Side-chain recognition between a nanobody and a Nocardia lipoprotein

The target was an LppP/LprE family lipoprotein from an unclassified Nocardia, possibly one domain of it: MTTNPAPVGSGHGLCFDLNSGLANSAIKSLAPTTNGGWNNPFASNDPISAGCDGVLSWMTVESGNIHPYIHILFFTNGTYLGTATSNPYPYTEITGKTTNTVTAQYKWTKANDALCCPSGGPSNVTFTLSGGKVVAKGQFPPSN

The starting binder was a nanobody (VHH): EVQLVESGGGLVQAGGSLRLSCVASGIINSYKRMAWYRQPPGNERDWVATISDDQSNYADSVKGRFTVSRDNAKNTLYLQMNSLEPEDTATYYCWDGFNDIWGQGTLVTVSS

Predicted complex (target, then binder):
């Protein structure tokens, strides 16, 4: 019988611990913000007891006040895999996961929308851990 | 369309406790980010707490005194407020950030 050591960045019974040095290093790697930094982290909660091999872990952080911009960060087995998108977006929500997938929804404002009331989307995006990388399927908010 | 209705506010002495409720008219999934904000008289809305799944984050001013929770079966968000101080006097709002929907607010007054 073999036992696998807990992955780097694990803790509190989870494959990915948002209080870990791995999480902190990933946040520090994000582009700076003028809105008081990247705050208010949330993360996936896959248990170590179910195994961490092939698990796609996520963390969200936000910047700003009422309509915060959100980055989604991905991890597997102690490795930071980068962000879901190069730019953060407002109106972003994690909607679910399986072992190797994470789903999110995005909304966006269109030309005449008030900030309260984005009429773009919702668009569903599925992120899949494949070959040590994150592969996205779905439409991100349009650049313009 | 989701509607949010807060309740449980009132007048309380310093050191006292209140539990606020926020009932949603639509289904709240476990990953939905829900938050409490407060607006002190004559001031802007300040963030109080956010919950997603079983994780919560708090403003420094309320850490250790306030607890956010939810009951997904009842589509209800709670804010348990302990050790209340006069500076906690405010109208408290719940917020669905993804849909940018606010409740009507419930007033909490903490007297010294």
């Amino acid at each position: 019988m073999t036992t696998n050591p807990a992955p780097v960045g694990s803790g509190h019974g989870l494959c990915f611990d948002l209080n870990s040095g791995l999480a902190n290093s990933a946040i520090k790697s994000l582009a700076p913000t003028t809105n008081g930094g990247w705050n208010n982290p949330f993360a996936s909660n896959d248990p170590i007891s179910a195994g961490c091999d092939g698990v796609l872990s996520w963390m969200t952080v936000e910047s700003g006040n009422i309509h915060p911009y959100i980055h989604i960060l991905f991890f597997t087995n102690g490795t930071y895999l980068g962000t879901a998108t190069s730019n953060p977006y407002p109106y972003t929500e994690i909607t679910g996961k399986t072992t190797n997938t994470v789903t999110a929804q995005y909304k966006w404002t269109k030309a005449n929308d008030a900030l309260c009331c984005p009429s773009g989307g919702p668009s569903n995006v599925t992120f899949t851990l494949s070959g040590g990388k994150v592969v996205a399927k779905g439409q991100f908010p349009p650049s313009n | 369309e989701v509607q949010l209705v807060e309740s449980g506010g009132g007048l309380v002495q310093a050191g006292g406790s209140l539990r606020l409720s926020c009932v949603a008219s639509g289904i709240i999934n476990s990953y939905k980010r829900m938050a409490w904000y407060r607006q002190p008289p004559g001031n802007e809305r300040d963030w109080v707490a956010t919950i997603s799944d079983d994780q919560s984050n708090y403003a420094d001013s309320v850490k250790g005194r306030f607890t956010v929770s939810r009951d997904n079966a009842k589509n209800t968000l709670y804010l348990q407020m302990n050790s209340l101080e006069p500076e906690d006097t405010a109208t408290y709002y719940c917020w669905d950030g993804f849909n940018d929907i606010w409740g009507q607010g419930t007033l909490v007054t903490v007297s010294s």

The site on the target combined strand residues, including Trp58, Thr60, Glu62, Ile70, Thr92 to Gly96 and Gln105 to Lys107, with loops bearing Asn40 to Ala43, Ile66 to Pro68 and Tyr91. All three of the nanobody's binding loops (CDRs) reached it. Numbering is sequential along each chain and follows no antibody scheme.

Every structure and binding effect here came from prediction, so each is a presumably reasonable guess and none is a measurement. Each variant carried replacements in the nanobody and was compared with the parent, the best design up to that point.

1. Gly97Tyr added an aromatic side chain in CDR3, where the glycine had no steady contact with the target. The variant ranked level with the parent, which was retained. The tyrosine rested against target Pro68, but this contact alone apparently offered little.

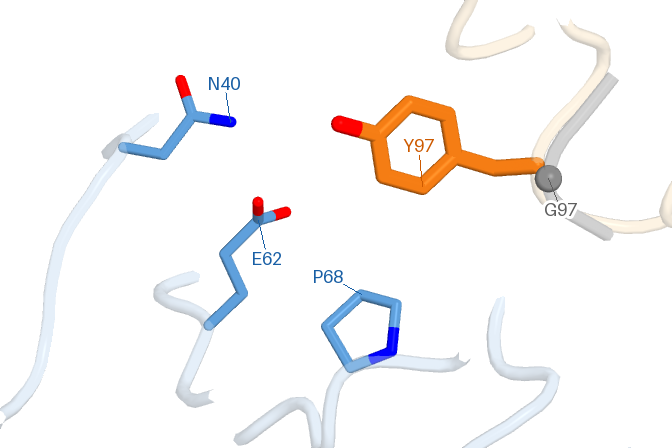
Gly97Tyr near target Asn40, Glu62 and Pro68, with the old side chain gray, the new one orange and target residues blue. Dashes in these pictures mark polar contacts in a single prediction; the text goes by what most predictions agree on, which may be fewer bonds.

2. Ser52Leu altered a CDR2 residue that lay against target Phe42. This variant was predicted to bind better and became the parent. Leucine kept that contact and also reached target Trp58, probably because a larger, nonpolar side chain covered these aromatic surfaces better than serine.

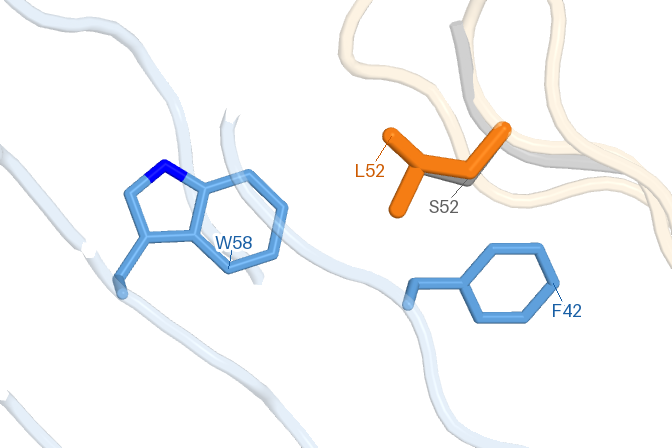
Ser52Leu beside target Phe42 and Trp58.

3. Tyr31Glu replaced a CDR1 ring that lay across target Ile94, Thr95 and Gly96. The replacement was expected to hurt greatly and was dropped. No reliable binding arrangement emerged. A glycine leaves a strand's backbone open to a flat ring, and a flexible, charged side chain was probably a poor substitute there.

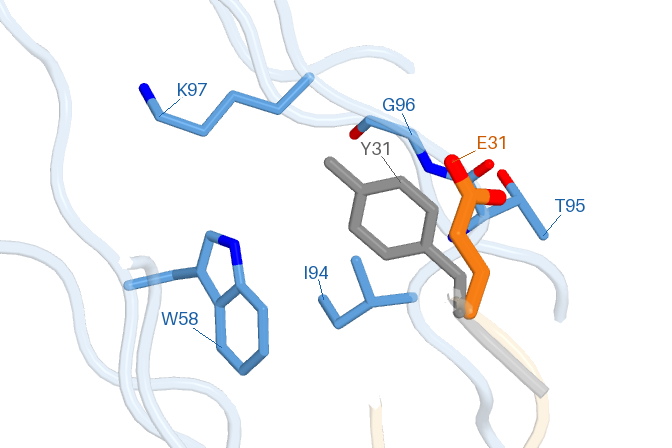
Tyr31Glu laid onto the parent's pose, with target Trp58 and Ile94 to Lys97.

4. Gly97Tyr was made again, now alongside Leu52, in a parent whose glycine only grazed target Tyr91. The variant ranked higher and was carried forward. Tyrosine packed against target Pro68 and Ile70 and hydrogen-bonded to the backbone of Pro68 and Tyr91, while binder Arg33 gained a backbone hydrogen bond to target Glu93. Filling this space while making polar contacts probably helped. The contrast with the first variant suggested that Leu52 had subtly changed how the nanobody sat.

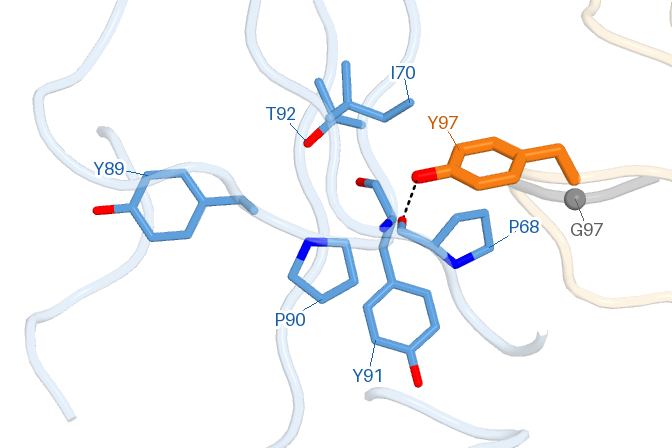
Gly97Tyr among target Pro68, Ile70 and Tyr89 to Thr92.

5. Tyr31Trp/Arg33Thr changed two CDR1 residues. The tyrosine covered target Ile94 to Gly96, while the arginine touched target Phe42, hydrogen-bonded to Thr60 and Glu93, and formed a salt bridge with Glu62. The pair was computed to be highly unfavorable and was discarded. Tryptophan kept the strand contacts and added target Trp58, but threonine retained only the backbone bond to Glu93, and two CDR3 contacts disappeared. Losing the arginine's reach and charge was a plausible cause, although the replacements were not separated.

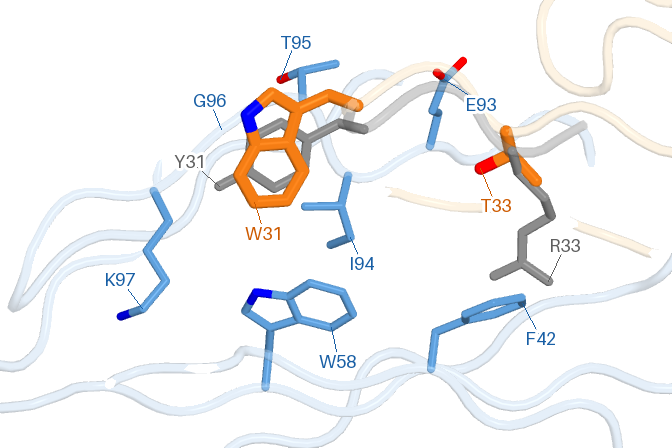
Tyr31Trp/Arg33Thr with target Phe42, Trp58 and Glu93 to Lys97.

6. Leu52Pro/Asp54Thr altered CDR2, where the leucine rested on target Phe42 and the aspartate only brushed target Asn45. Predicted binding was much worse, and the parent stood. The complex could not be modelled with confidence. Proline restricts the backbone and may have distorted the loop, but this variant could not apportion the effect.

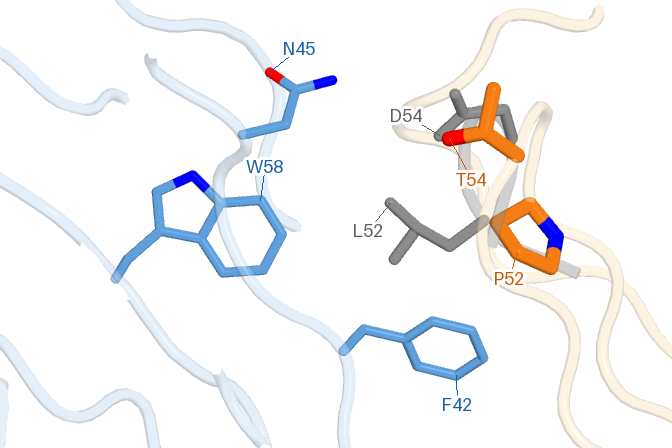
Leu52Pro/Asp54Thr laid onto the parent's pose, with target Phe42, Asn45 and Trp58.

7. Asn57Asp/Phe98Pro replaced an asparagine that touched target Phe42 and hydrogen-bonded to Asn40 and the Pro41 backbone, along with a CDR3 ring lying against target Tyr91 to Glu93 and Gln105 to Lys107. The variant ranked far lower and was set aside. Its placement on the target was uncertain. Aspartate lacks the amide's hydrogen-bond donor and proline lacks the broad ring, so either could have been responsible.

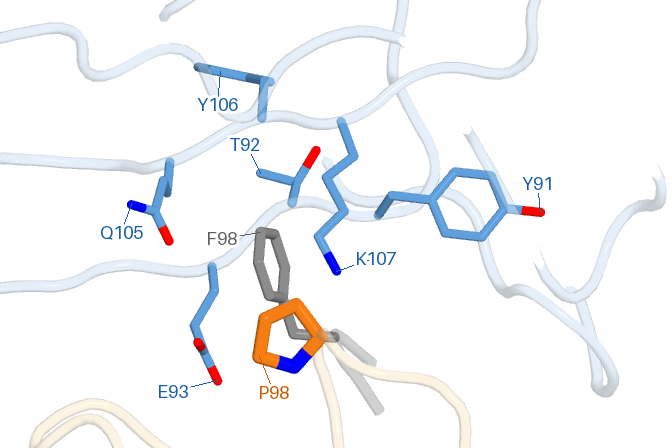
Phe98Pro laid onto the parent's pose, with target Tyr91 to Glu93 and Gln105 to Lys107.

8. Asn29Ser/Asp53Gly changed a CDR1 residue with no steady target contact and a CDR2 residue hydrogen-bonded to target Asn45. Together they were expected to help, and both entered the parent. Neither new residue held a contact, although binder Tyr97 gained a hydrogen bond to the backbone of target Thr92. The loops may have settled differently, but the contacts did not clearly explain the gain or assign it to either replacement.

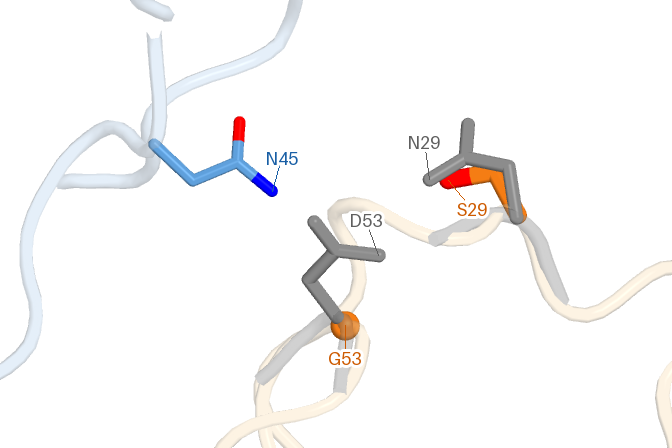
Asn29Ser/Asp53Gly with target Asn45.

9. Tyr31Asp/Tyr97Trp replaced the ring on target Ile94 to Gly96 and the ring that packed near target Pro68 and Ile70 while bonding to the backbone of Pro68, Tyr91 and Thr92. The variant was predicted to bind much worse and was not kept. Aspartate scarcely reached target Glu93, itself acidic, and tryptophan packed without those backbone bonds. Binder Lys32, Arg33 and Phe98 also lost contacts. The result echoed Tyr31Glu, though tryptophan may have contributed.

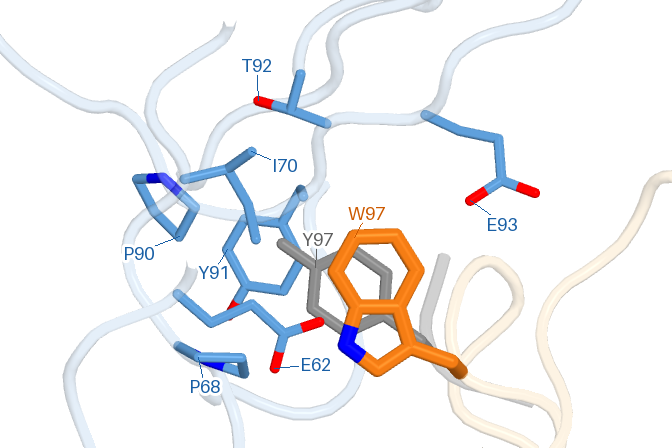
Tyr97Trp among target Glu62, Pro68, Ile70 and Pro90 to Glu93.

10. Arg33Met/Asp100Ile removed the arginine linking target Phe42, Thr60, Glu62, Ile70 and Glu93, and a CDR3 aspartate hydrogen-bonded to target His67. The combination was computed to be unfavorable, leaving the parent in place. Methionine touched only Phe42, isoleucine lay against target Tyr91, Cys116 and Pro118, and binder Tyr97 lost part of its hold. The new nonpolar contacts apparently did not repay the polar ones lost at the two positions.

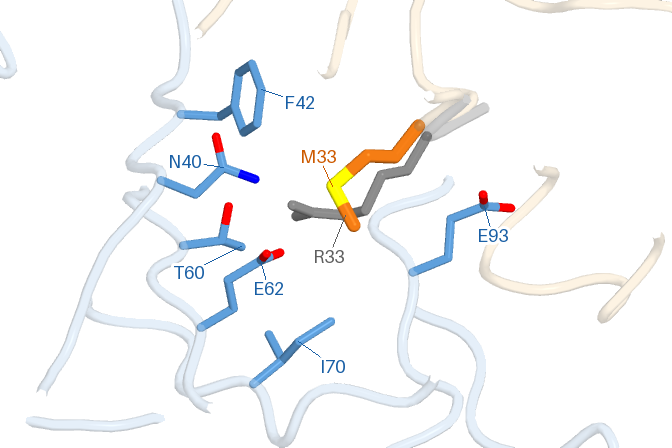
Arg33Met with target Asn40, Phe42, Thr60, Glu62, Ile70 and Glu93.

11. Asn57Thr exchanged the amide that hydrogen-bonded to target Asn40 and the Pro41 backbone. The variant ranked lower and was dropped. Threonine touched target Asn40 and Phe42 but made neither bond, and binder Thr50 lost its own bond to Asn40. The amide's length and its paired donor and acceptor probably suited this loop better.

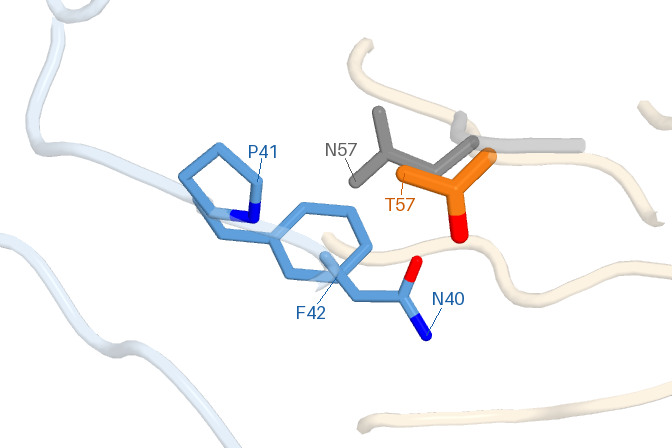
Asn57Thr beside target Asn40, Pro41 and Phe42.

12. Phe98Tyr added a hydroxyl to the ring lying against target Tyr91 to Glu93 and Gln105 to Lys107. This was expected to hurt, and phenylalanine stayed. Tyrosine gained a hydrogen bond to target Gln105 but no longer touched Tyr106, while binder Lys32 and Arg33 each lost a contact with target Glu93. Accommodating the hydroxyl may have shifted the interface at a cost greater than the new bond's worth.

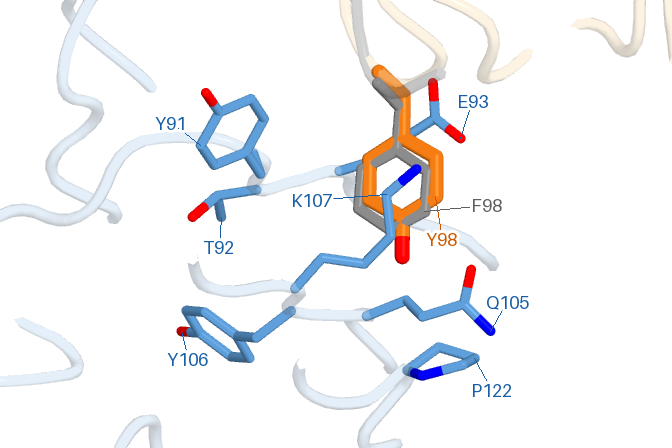
Phe98Tyr with target Tyr91 to Glu93, Gln105 to Lys107 and Pro122.

13. Tyr97Gln put an amide in place of the ring that touched target Pro68, Ile70, Tyr91 and Thr92 and bonded to the nearby backbone. Predicted binding was essentially unchanged, so the parent remained. Glutamine kept the Pro68 contact and hydrogen-bonded to target Glu62. Binder Leu52 regained target Trp58, while binder Phe98 lost target Tyr106. A different polar partner seemed able to compensate for the ring and its backbone bonds.

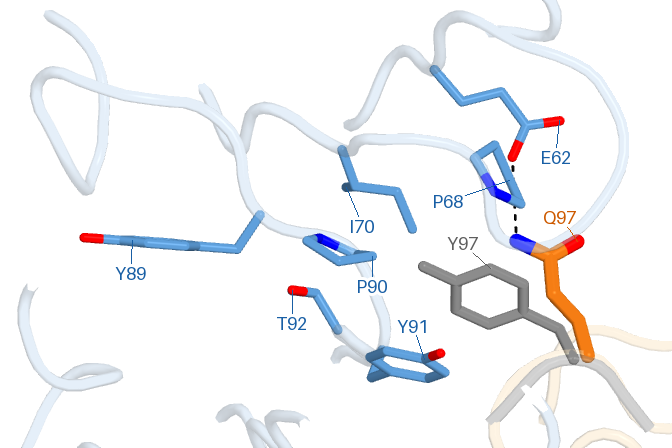
Tyr97Gln among target Glu62, Pro68, Ile70 and Tyr89 to Thr92.

14. Tyr31Ile placed a branched, nonpolar residue where the ring covered target Ile94 to Gly96. The variant was predicted to bind worse and was discarded. Isoleucine touched only target Thr95. Binder Arg33 took over the salt bridge to target Glu93 from binder Lys32 and left target Phe42, and binder Tyr37 met target Asn65. Nonpolar character alone seemed insufficient, and the ring's flat breadth probably mattered.

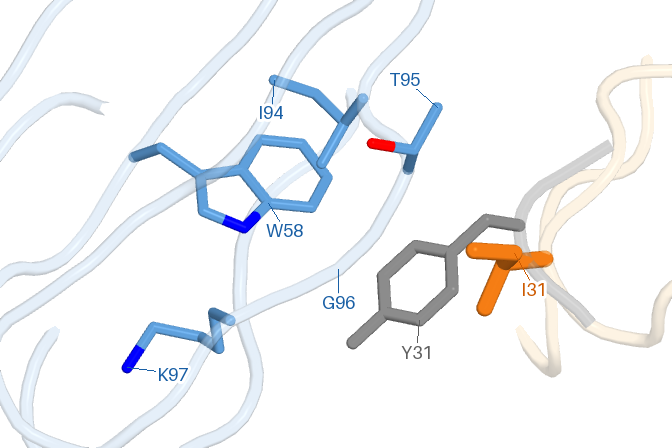
Tyr31Ile with target Trp58 and Ile94 to Lys97.

15. Tyr97Phe removed the hydroxyl from the residue hydrogen-bonded to the backbone of target Pro68, Tyr91 and Thr92. It was computed to be unfavorable and was not adopted. The ring still packed against target Pro68 and Ile70, but those bonds vanished, and binder Arg33 and Thr50 also lost contacts. Set beside the glutamine result, this suggested that a hydrogen-bonding tip mattered more here than aromaticity.

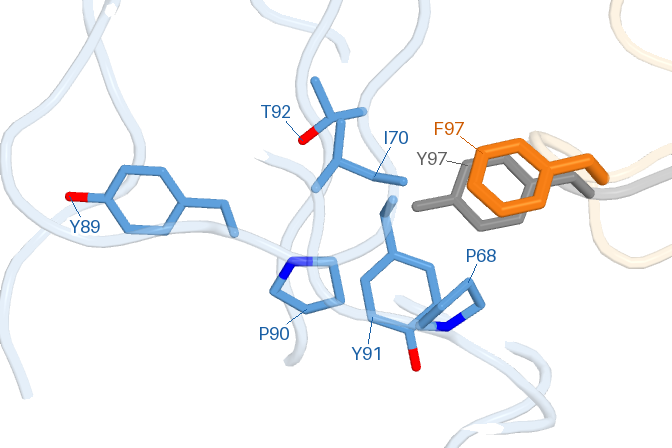
Tyr97Phe among target Pro68, Ile70 and Tyr89 to Thr92.

16. Leu52Pro, this time alone, replaced the leucine resting on target Phe42. The variant ranked far below the parent, which was kept. Again no dependable complex was obtained, so proline was enough to produce such a result without Asp54Thr. Its short ring and constrained backbone probably disrupted the fit of CDR2.

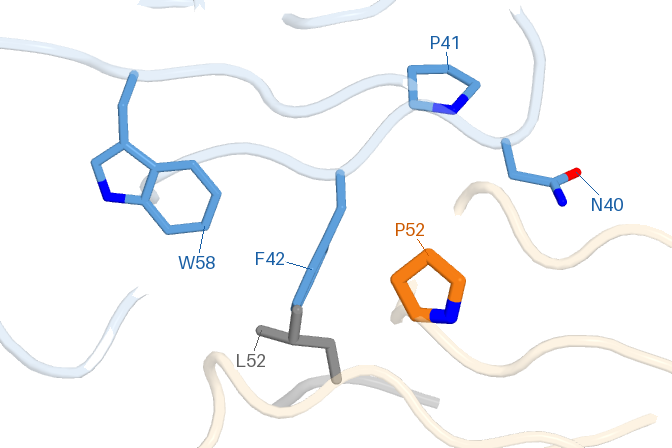
Leu52Pro laid onto the parent's pose, with target Asn40 to Phe42 and Trp58.

17. Arg33Tyr/Phe98Tyr changed the arginine spanning target Phe42, Thr60, Glu62, Ile70 and Glu93, and the ring against target Tyr91 to Glu93 and Gln105 to Lys107. The pair was expected to hurt severely and was dropped. Tyr33 hydrogen-bonded to target Asn40 and Glu62 but offered no salt bridge and missed Thr60 and Ile70. Tyr98 lost target Thr92, and binder Thr50 lost its bond to Asn40. Since Phe98Tyr alone had cost less, removing the arginine probably added to the penalty.

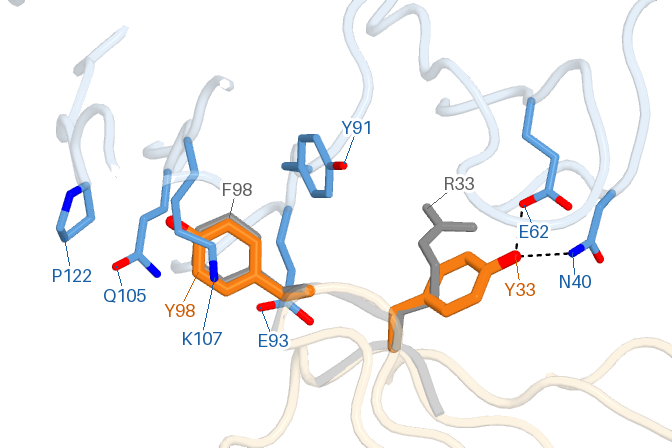
Arg33Tyr/Phe98Tyr with target Asn40, Glu62, Tyr91, Glu93, Gln105, Lys107 and Pro122.

The best design overall was the eighth variant, carrying Asn29Ser/Ser52Leu/Asp53Gly/Gly97Tyr. It was predicted to bind far better than the starting nanobody, with a confidently modelled interface: EVQLVESGGGLVQAGGSLRLSCVASGIISSYKRMAWYRQPPGNERDWVATILGDQSNYADSVKGRFTVSRDNAKNTLYLQMNSLEPEDTATYYCWDYFNDIWGQGTLVTVSS

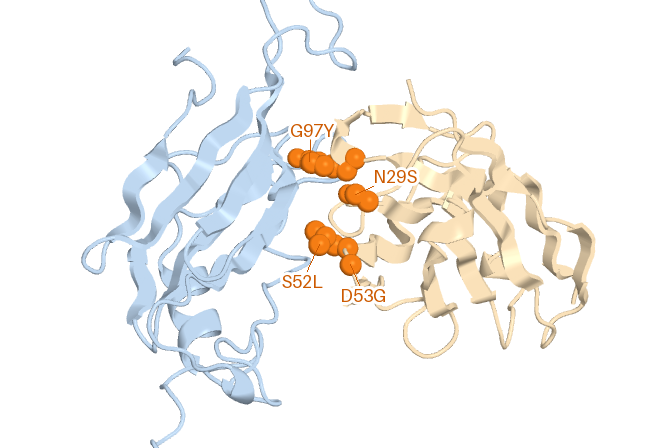
The final complex, with the target pale blue, the binder pale orange and side chains that differ from the start as orange spheres.

Against this target, the predictions favored flat rings on the strands: binder Tyr31 over target Ile94 to Gly96, and binder Phe98 against target Tyr91 to Glu93 and Gln105 to Lys107. They favored nonpolar leucine at binder position 52 against target Phe42, and the amide of binder Asn57 at target Asn40 and Pro41. Binder position 97 suited a side chain that reached target Pro68 and could hydrogen-bond, either tyrosine or glutamine. Long, positive Arg33 facing target Glu62 also appeared important, although it was replaced only in pairs. Binder Ser29 and Gly53 were favored together, for unclear reasons.

The predictions argued against glutamate or isoleucine at binder position 31, proline at 52, threonine at 57, phenylalanine at 97 and tyrosine at 98. More generally, they disfavored gaining a local contact at the expense of the surrounding hydrogen bonds and packing.